# Shaping a nanobody against a Cof-like hydrolase

The target is a Cof-like hydrolase from Lentilactobacillus, or possibly one domain of it. The site combines a short strand, nearby loops and neighbouring helices. Nothing here is measured: structures and binding outcomes alike are computed.

Target sequence: MPDKLAVFDLDGTLCDAGTLAVSAATIAALDHLKATGVLPVVASGRSYYEVKDLLELLDLHTFILANGCYIVYHDQVIQNYQFPTAAIEDVLAVATAHHDAVGFFNQRGFAISEMTPLTRQHVARMRVTNVPIDRYYYRHAPVNFLNLYMTGEKDAAYQARFKDQLSILRYAPDAVDVMPTTVSKASGILKIKARLHQPSAPVYVFGDQNNDLSMFDLADYGIAMRQSSAPLKQKAAYVATSAHGVLEGLKHYQLIK

Starting nanobody: QVQLVESGGGLVQAGGSLRLSCAASGYTFSTYAMGWFRQAPGKEREGVAAMSKDGIVSLYADSVKGRFTISRDKGKNTVYLQMDSLKPEDTATYYCAAFRDLRYMDNPDHWGQGTQVTVSS

The two are predicted to dock like this:
């Protein structure tokens, strides 16, 4: 029975940002946590199809994916949010009025509503070479969350239109994630804690960006990577100073030797 | 018959770079994860870098992460190791290996003959 929870962001924390490059020491550290009563958990905006092989390599069986839309606890799916068709069509109507493309994402794949100059730039930056185009993807496949492909000056309009219904979380100069306001990495941690036999177990959180702020507010101990944003460092209980901030933070709290 | 042939080794000064290549034949390139191992005289062979069969996930030894980059070219059935910021401690025979997936890198199915890398101080 785990008596502690350690939650790790992927990009820029457990692995390199933009690639899934990990070190052998990271695997050894995770194995030590599992052997000593600490439940290691990944919390990421990525979908399952992007990270399946990484999760298998790390031997992780509890994870929060798609910013909380998809949650697995000991190999059992405990959350699989289904974006309602009406809500998707509302987003599409606003996006059409703004000439913004929409992405539809699930745990097996995605499609975009159209290829625009901005989406072409975005997918090239993200090194995505095979981009399905299907404006009606949501009519024949489940959708966990959406993307909007737009620059930041449009954020306020979408935030106002979908206030109290949808969260808009910017992850790139030209793209945001869109999910229900009730779903986050932090709400995912709470769902996992509710399944523990020891719900008062301390929570250690590792992250590097503003999209980790809600997890840090929840955590007993927040560990920020050395390249983290200033707001995240201000919330951290510990700020790493080395390139291997996960190992540094784990050693600092005596979770590994 | 799977055959792995390394090339690109040699003598380089500390701080320099080398690119190793491993040409694979006798199998469909996408059916194996690929990796690089090295062995210095008097030392145990150690894993250096490995990459999943689809090229999406990579794994590095701590001593080389940030300096070495593994990649693969499906069109040429070749896996590469770009070695930058080389140190004398990187001097070793480098071996290419193929294995079922990244979880089995401790017991590769096939090995190359090796190529020597020598880094002078």
């Amino acid at each position: 029975m785990p008596d502690k929870l350690a939650v790790f962001d992927l990009d820029g924390t457990l692995c390199d940002a933009g690639t899934l490059a990990v070190s052998a020491a990271t695997i050894a550290a995770l194995d030590h946590l599992k052997a000593t009563g600490v439940l290691p958990v990944v919390a990421s905006g990525r979908s399952y199809y992007e990270v399946k092989d990484l999760l298998e390599l790390l031997d992780l069986h509890t994870f929060i994916l798609a910013n909380g839309c998809y949650i697995v606890y000991h190999d059992q799916v405990i959350q699989n949010y289904q974006f309602p068709t009406a809500a998707i069509e509302d987003v599409l109507a606003v996006a059409t009025a703004h000439h913004d493309a929409v992405g539809f994402f699930n745990q097996r794949g995605f499609a975009i509503s159209e290829m625009t100059p901005l989406t072409r730039q975005h997918v090239a930056r993200m090194r995505v070479t095979n981009v399905p185009i299907d404006r009606y993807y949501y009519r024949h496949a489940p959708v966990n969350f959406l993307n909007l492909y737009m620059t930041g000056e449009k954020d306020a309009a979408y935030q106002a239109r979908f206030k109290d219904q949808l969260s808009i979380l910017r992850y790139a100069p030209d793209a945001v994630d869109v999910m229900p306001t009730t779903v986050s990495k932090a709400s995912g941690i709470l769902k996992i804690k509710a399944r523990l036999h020891q719900p008062s177990a301390p929570v250690y959180v590792f992250g590097d960006q503003n999209n980790d702020l809600s997890m840090f507010d929840l955590a007993d101990y927040g560990i920020a990577m050395r390249q983290s944003s200033a707001p995240l460092k201000q919330k951290a209980a510990y700020v790493a100073t080395s390139a291997h901030g996960v190992l540094e933070g784990l050693k600092h709290y005596q979770l590994i030797k | 018959q799977v055959q792995l042939v390394e090339s690109g080794g040699g003598l380089v000064q500390a701080g320099g770079s080398l690119r190793l290549s491993c040409a694979a034949s006798g199998y469909t390139f996408s059916t194996y994860a690929m990796g690089w191992f090295r062995q210095a005289p008097g030392k145990e062979r150690e894993g250096v870098a490995a990459m999943s069969k689809d090229g999406i996930v990579s794994l590095y030894a701590d001593s080389v992460k940030g300096r070495f980059t593994i990649s693969r070219d499906k069109g040429k059935n070749t896996v590469y190791l770009q070695m930058d910021s080389l140190k004398p401690e990187d001097t070793a025979t480098y071996y290419c290996a193929a294995f079922r997936d990244l979880r089995y890198m401790d017991n590769p199915d096939h090995w190359g003959q090796g190529t020597q890398v020598t880094v002078s101080s």

Numbering runs sequentially along each chain and follows no antibody scheme. Each design is made from the running best, initially the starting nanobody.

## The hydrophobic face of CDR2

How does changing binder Val57 to Pro fare against the running best?

Result: It is predicted to fare worse. Valine, in CDR2, rests against target Leu20, Asp53 and Leu54, while the proline design has no reliable placement. Proline restricts the backbone and removes an amide hydrogen, which may distort this stretch.

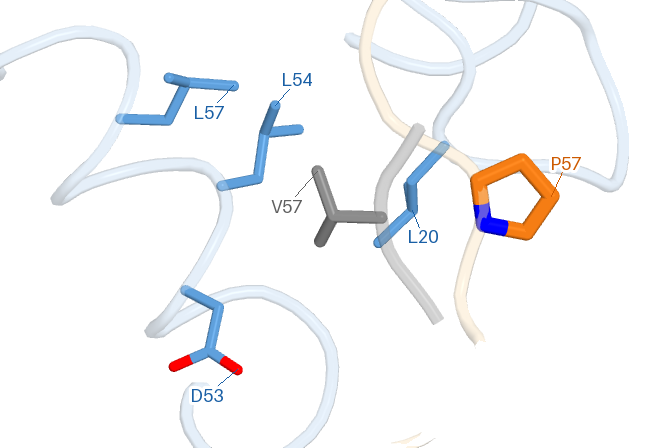
Val57 to Pro, overlaid on the earlier pose, with the old side chain gray, the new one orange and target Leu20, Asp53, Leu54 and Leu57 blue. In every panel, a dashed line is a polar contact in that particular model; a bond that most other predictions lack is treated as absent in the text.

Does changing binder Leu59 to Tyr tend to improve or spoil binding?

Result: It tends to spoil predicted binding. This CDR2 leucine nestles among target Val22, Ser23, Ala24, Ile27 and Leu57. With tyrosine, no convincing arrangement emerges, perhaps because a large ring with a hydroxyl suits that mostly nonpolar patch poorly.

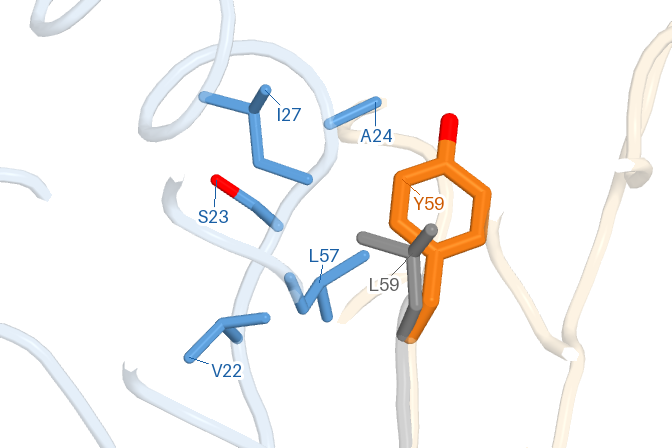
Leu59 to Tyr, overlaid on the earlier pose, with target Val22, Ser23, Ala24, Ile27 and Leu57.

## CDR3 away from the contact surface

What is the outcome of changing binder Arg100 to Lys and Tyr104 to Ala?

Result: A large predicted improvement, and both changes carry forward. Neither position touches the target consistently, before or after, so contacts do not explain the gain. Neither change can be credited alone.

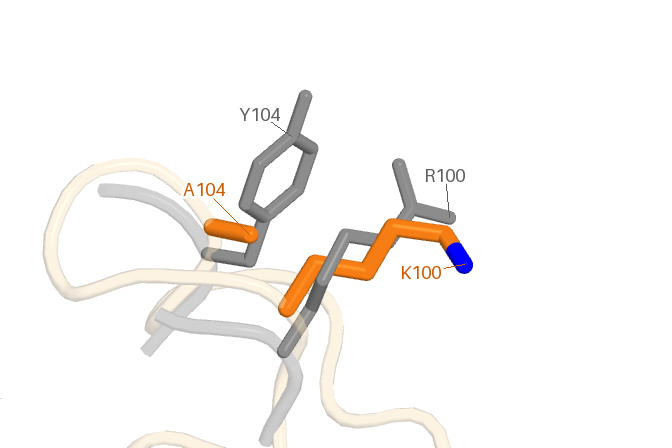
Arg100 to Lys and Tyr104 to Ala, with no target residue close enough to draw.

## CDR2 along the target's strand and helices

How does the design fare with binder Asp54 changed to Asn and Ser58 to His?

Result: It is predicted to fare far worse. Asp54 sits near the like-charged target Asp53, and Ser58 hydrogen bonds, backbone to backbone, with target Leu20 and Val22. Although asparagine removes the like charge, the new design cannot be placed with confidence. Either change could be responsible.

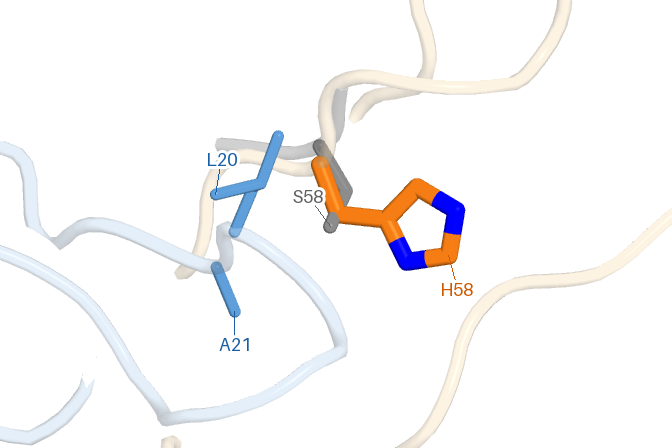
Ser58 to His, with target Leu20 and Ala21.

Does changing binder Ser58 to Gly help or hurt?

Result: It hurts predicted binding. Glycine keeps the backbone bond to target Val22 but loses the one to Leu20. Binder Val57 also leaves target Leu20, and binder Leu59 leaves target Ser23, though binder Arg103 gains a salt bridge to target Asp31. Glycine's flexibility may loosen the strand pairing.

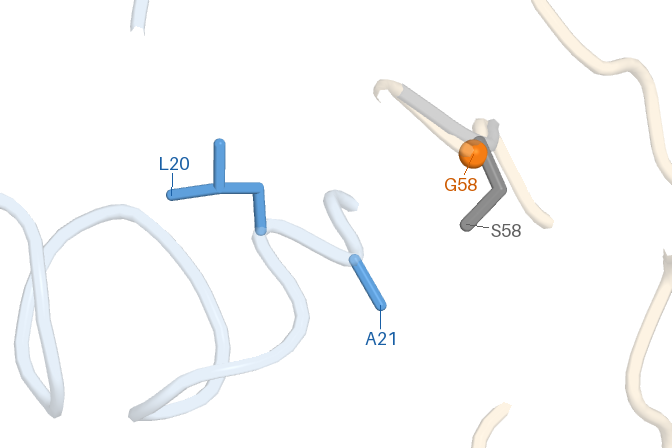
Ser58 to Gly, with target Leu20 and Ala21.

What is the outcome of changing binder Asp54 to His?

Result: A reduction in predicted binding. Histidine removes the like charge, lies against target Lys52 and Asp53, and hydrogen bonds to Asp53. The nanobody shifts: its Ser52 and Gly55 also bond to Asp53, and its Lys53 forms a salt bridge with target Glu56. However, binder Ser58 loses its backbone bonds and binder Leu59 leaves target Val22. The strand pairing seems to be worth more than the new contacts.

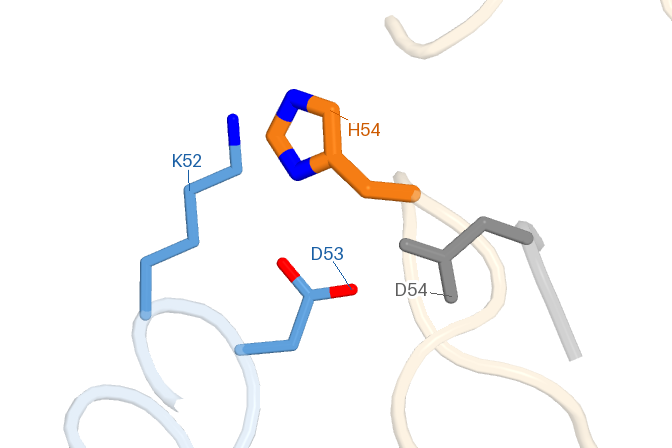
Asp54 to His, with target Lys52 and Asp53.

How does changing binder Ser52 to Thr compare with the running best?

Result: It is predicted to fare about equally, and serine stays. Both residues only graze target Asp53, probably because threonine adds a methyl group without adding reach. The backbone bond from binder Ser58 to target Leu20 is lost, with no clear overall cost.

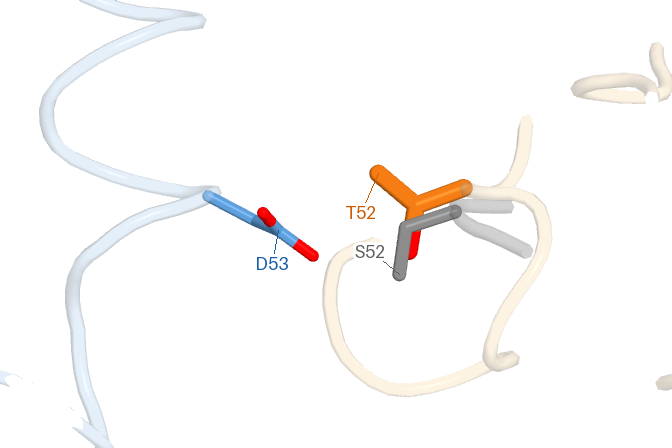
Ser52 to Thr, with target Asp53.

Does changing binder Ser52 to Asn improve or spoil binding?

Result: It improves predicted binding and joins the running best. Where serine only brushes target Asp53, asparagine hydrogen bonds to it, while binder Arg103 loses contact with target Glu56. The longer side chain plausibly brings a donor to a partner that serine and threonine hardly reach in this pose.

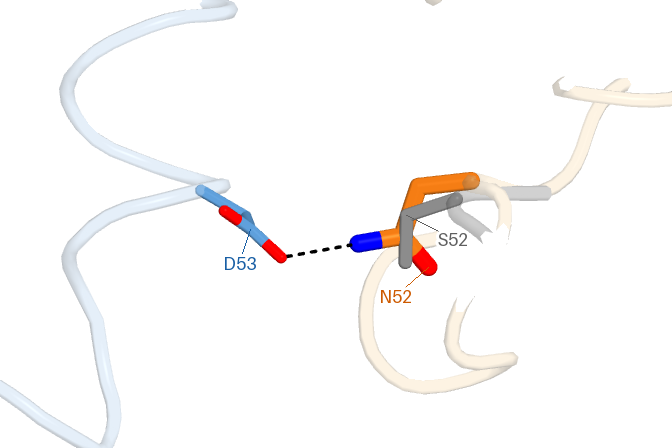
Ser52 to Asn, with target Asp53.

What is the outcome of changing binder Leu59 to Tyr, now with Asn52, Lys100 and Ala104 in place?

Result: A large predicted reduction. Leucine still contacts target Val22, Ser23, Ala24, Ile27 and Leu57, and tyrosine again leaves the placement uncertain. A loss in both backgrounds suggests a local problem of fit.

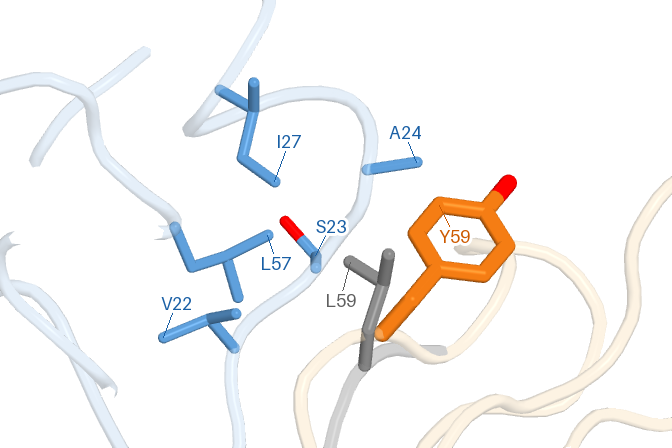
Leu59 to Tyr, laid onto the earlier pose, with target Val22, Ser23, Ala24, Ile27 and Leu57.

## The hydrophobic residues of CDR3

How does the design fare with binder Leu102 changed to Phe?

Result: It is predicted to fare worse. Both side chains lean on target Leu57, so the contacts offer no explanation. A flat, rigid ring may simply match this helix surface less well than leucine does.

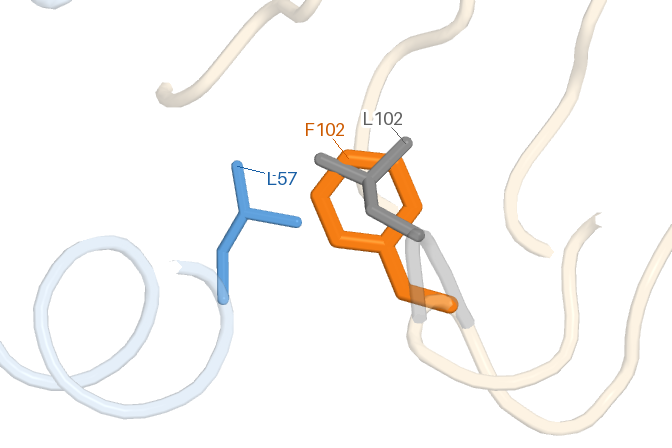
Leu102 to Phe, with target Leu57.

Does changing binder Phe99 to Ile help or hurt?

Result: It helps predicted binding, and Ile99 carries forward. Neither residue makes lasting contact with the target. An indirect effect on the shape of CDR3 is possible, but the contacts do not show a cause.

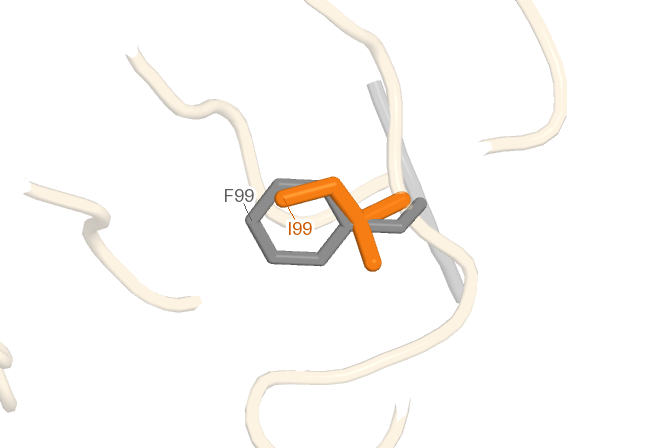
Phe99 to Ile, with no target residue close enough to draw.

## The CDR2 stretch from Asp54 to Leu59

What is the outcome of changing binder Val57 to Ile and Leu59 to Asp?

Result: A large reduction in predicted binding. In the running best, Val57 meets target Leu20, Asp53 and Leu54, while Leu59 now rests on target Ala24 and Leu57. The changed design finds no dependable pose. Burying a charge at position 59 is a plausible cause, but the bulkier isoleucine may contribute too.

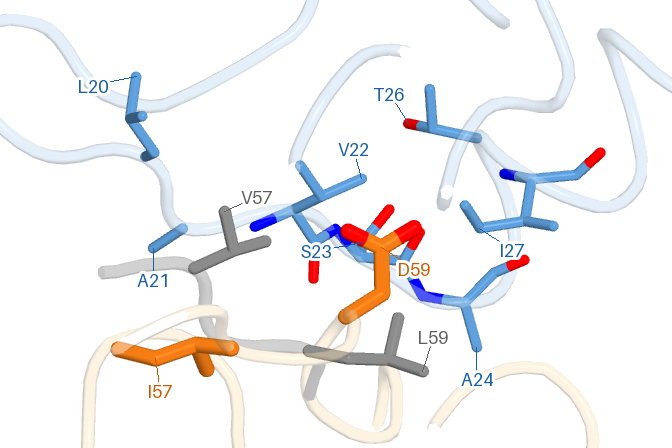
Val57 to Ile and Leu59 to Asp, overlaid on the earlier pose, with target Leu20 through Ala24, Thr26 and Ile27.

How does changing binder Val57 to Thr fare against the running best?

Result: It is predicted to fare far worse. Threonine keeps contact with target Leu54 but loses Leu20 and Asp53. The hydrogen bonds from binder Asn52 to target Asp53 and from binder Ser58 to target Leu20 also go, although binder Asp54 and Ile56 now touch Asp53 and Leu20, respectively. Threonine is nearly valine's shape, with a hydroxyl replacing a methyl, so nonpolar character appears to matter here.

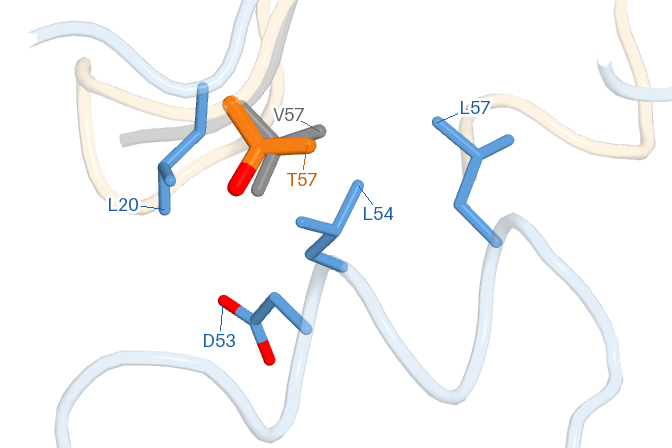
Val57 to Thr, with target Leu20, Asp53, Leu54 and Leu57.

Does changing binder Asp54 to Tyr improve or spoil binding?

Result: It spoils predicted binding badly. The like charge beside target Asp53 is gone, but no trustworthy pose remains. Every design that replaces Asp54 loses ground, which suggests that aspartate may support the CDR2 turn despite its awkward neighbour.

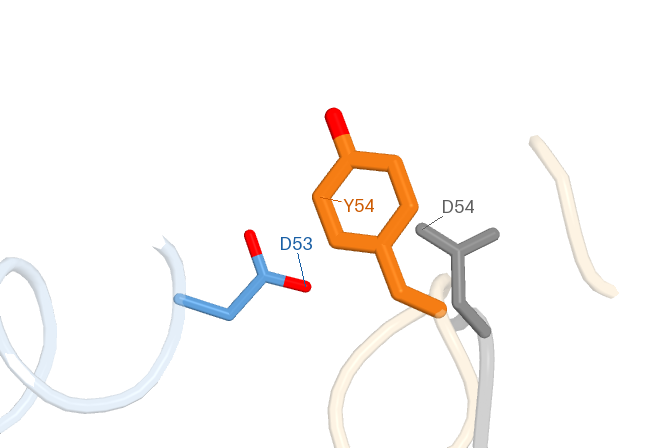
Asp54 to Tyr, overlaid on the earlier pose, with target Asp53.

What is the outcome of changing binder Ser58 to Trp?

Result: A large predicted reduction. Serine's backbone pairs with target Leu20 and Val22, whereas the tryptophan design has no settled position. Its bulk may obstruct that close approach. Taken with the glycine and histidine designs, this suggests a need for a small residue that is less flexible than glycine.

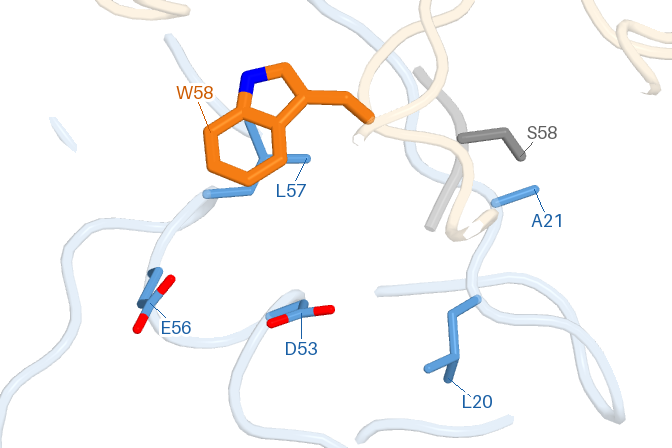
Ser58 to Trp, overlaid on the earlier pose, with target Leu20, Ala21, Asp53, Glu56 and Leu57.

## The whole interface

The overall best design carries Ser52 to Asn, Phe99 to Ile, Arg100 to Lys and Tyr104 to Ala. It is predicted to bind far better than the starting nanobody, and its interface is modelled with confidence.

Final nanobody: QVQLVESGGGLVQAGGSLRLSCAASGYTFSTYAMGWFRQAPGKEREGVAAMNKDGIVSLYADSVKGRFTISRDKGKNTVYLQMDSLKPEDTATYYCAAIKDLRAMDNPDHWGQGTQVTVSS

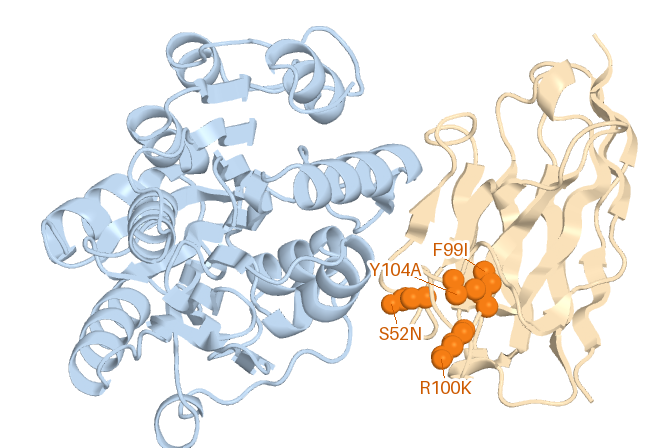
The final complex, with the target pale blue, the binder pale orange and side chains that differ from the start as orange spheres.

The predictions favor a binder that pairs its backbone with the target's exposed strand: binder Ser58 with target Leu20 and Val22, and framework Tyr60 with target Val22 and Ala24. Nearby, binder Asp62 hydrogen bonds to target Ser23 and the backbone of Ala25, and binder Lys65 forms a salt bridge with target Asp16. In CDR3, Arg103 pairs with target Asp31 and bonds to the backbone of target Leu57. Binder positions 60, 62, 65 and 103 are never varied, so their preferences are untested.

Around that pairing, the predictions favor modest aliphatic side chains on the binder: Val57 against target Leu20 and Leu54, Leu59 against target Ala24 and Leu57, and Leu102 against that same Leu57. They also favor a small serine at 58, an asparagine at 52 that reaches target Asp53, and keeping Asp54. Away from the contacts, they prefer Ile99 and the combination of Lys100 and Ala104.

They disfavor the aromatic rings tried at binder positions 54, 58, 59 and 102, proline or threonine at 57, glycine at 58 and possibly a negative charge at 59. Extra polar contacts appear to be a poor trade when they cost the backbone pairing.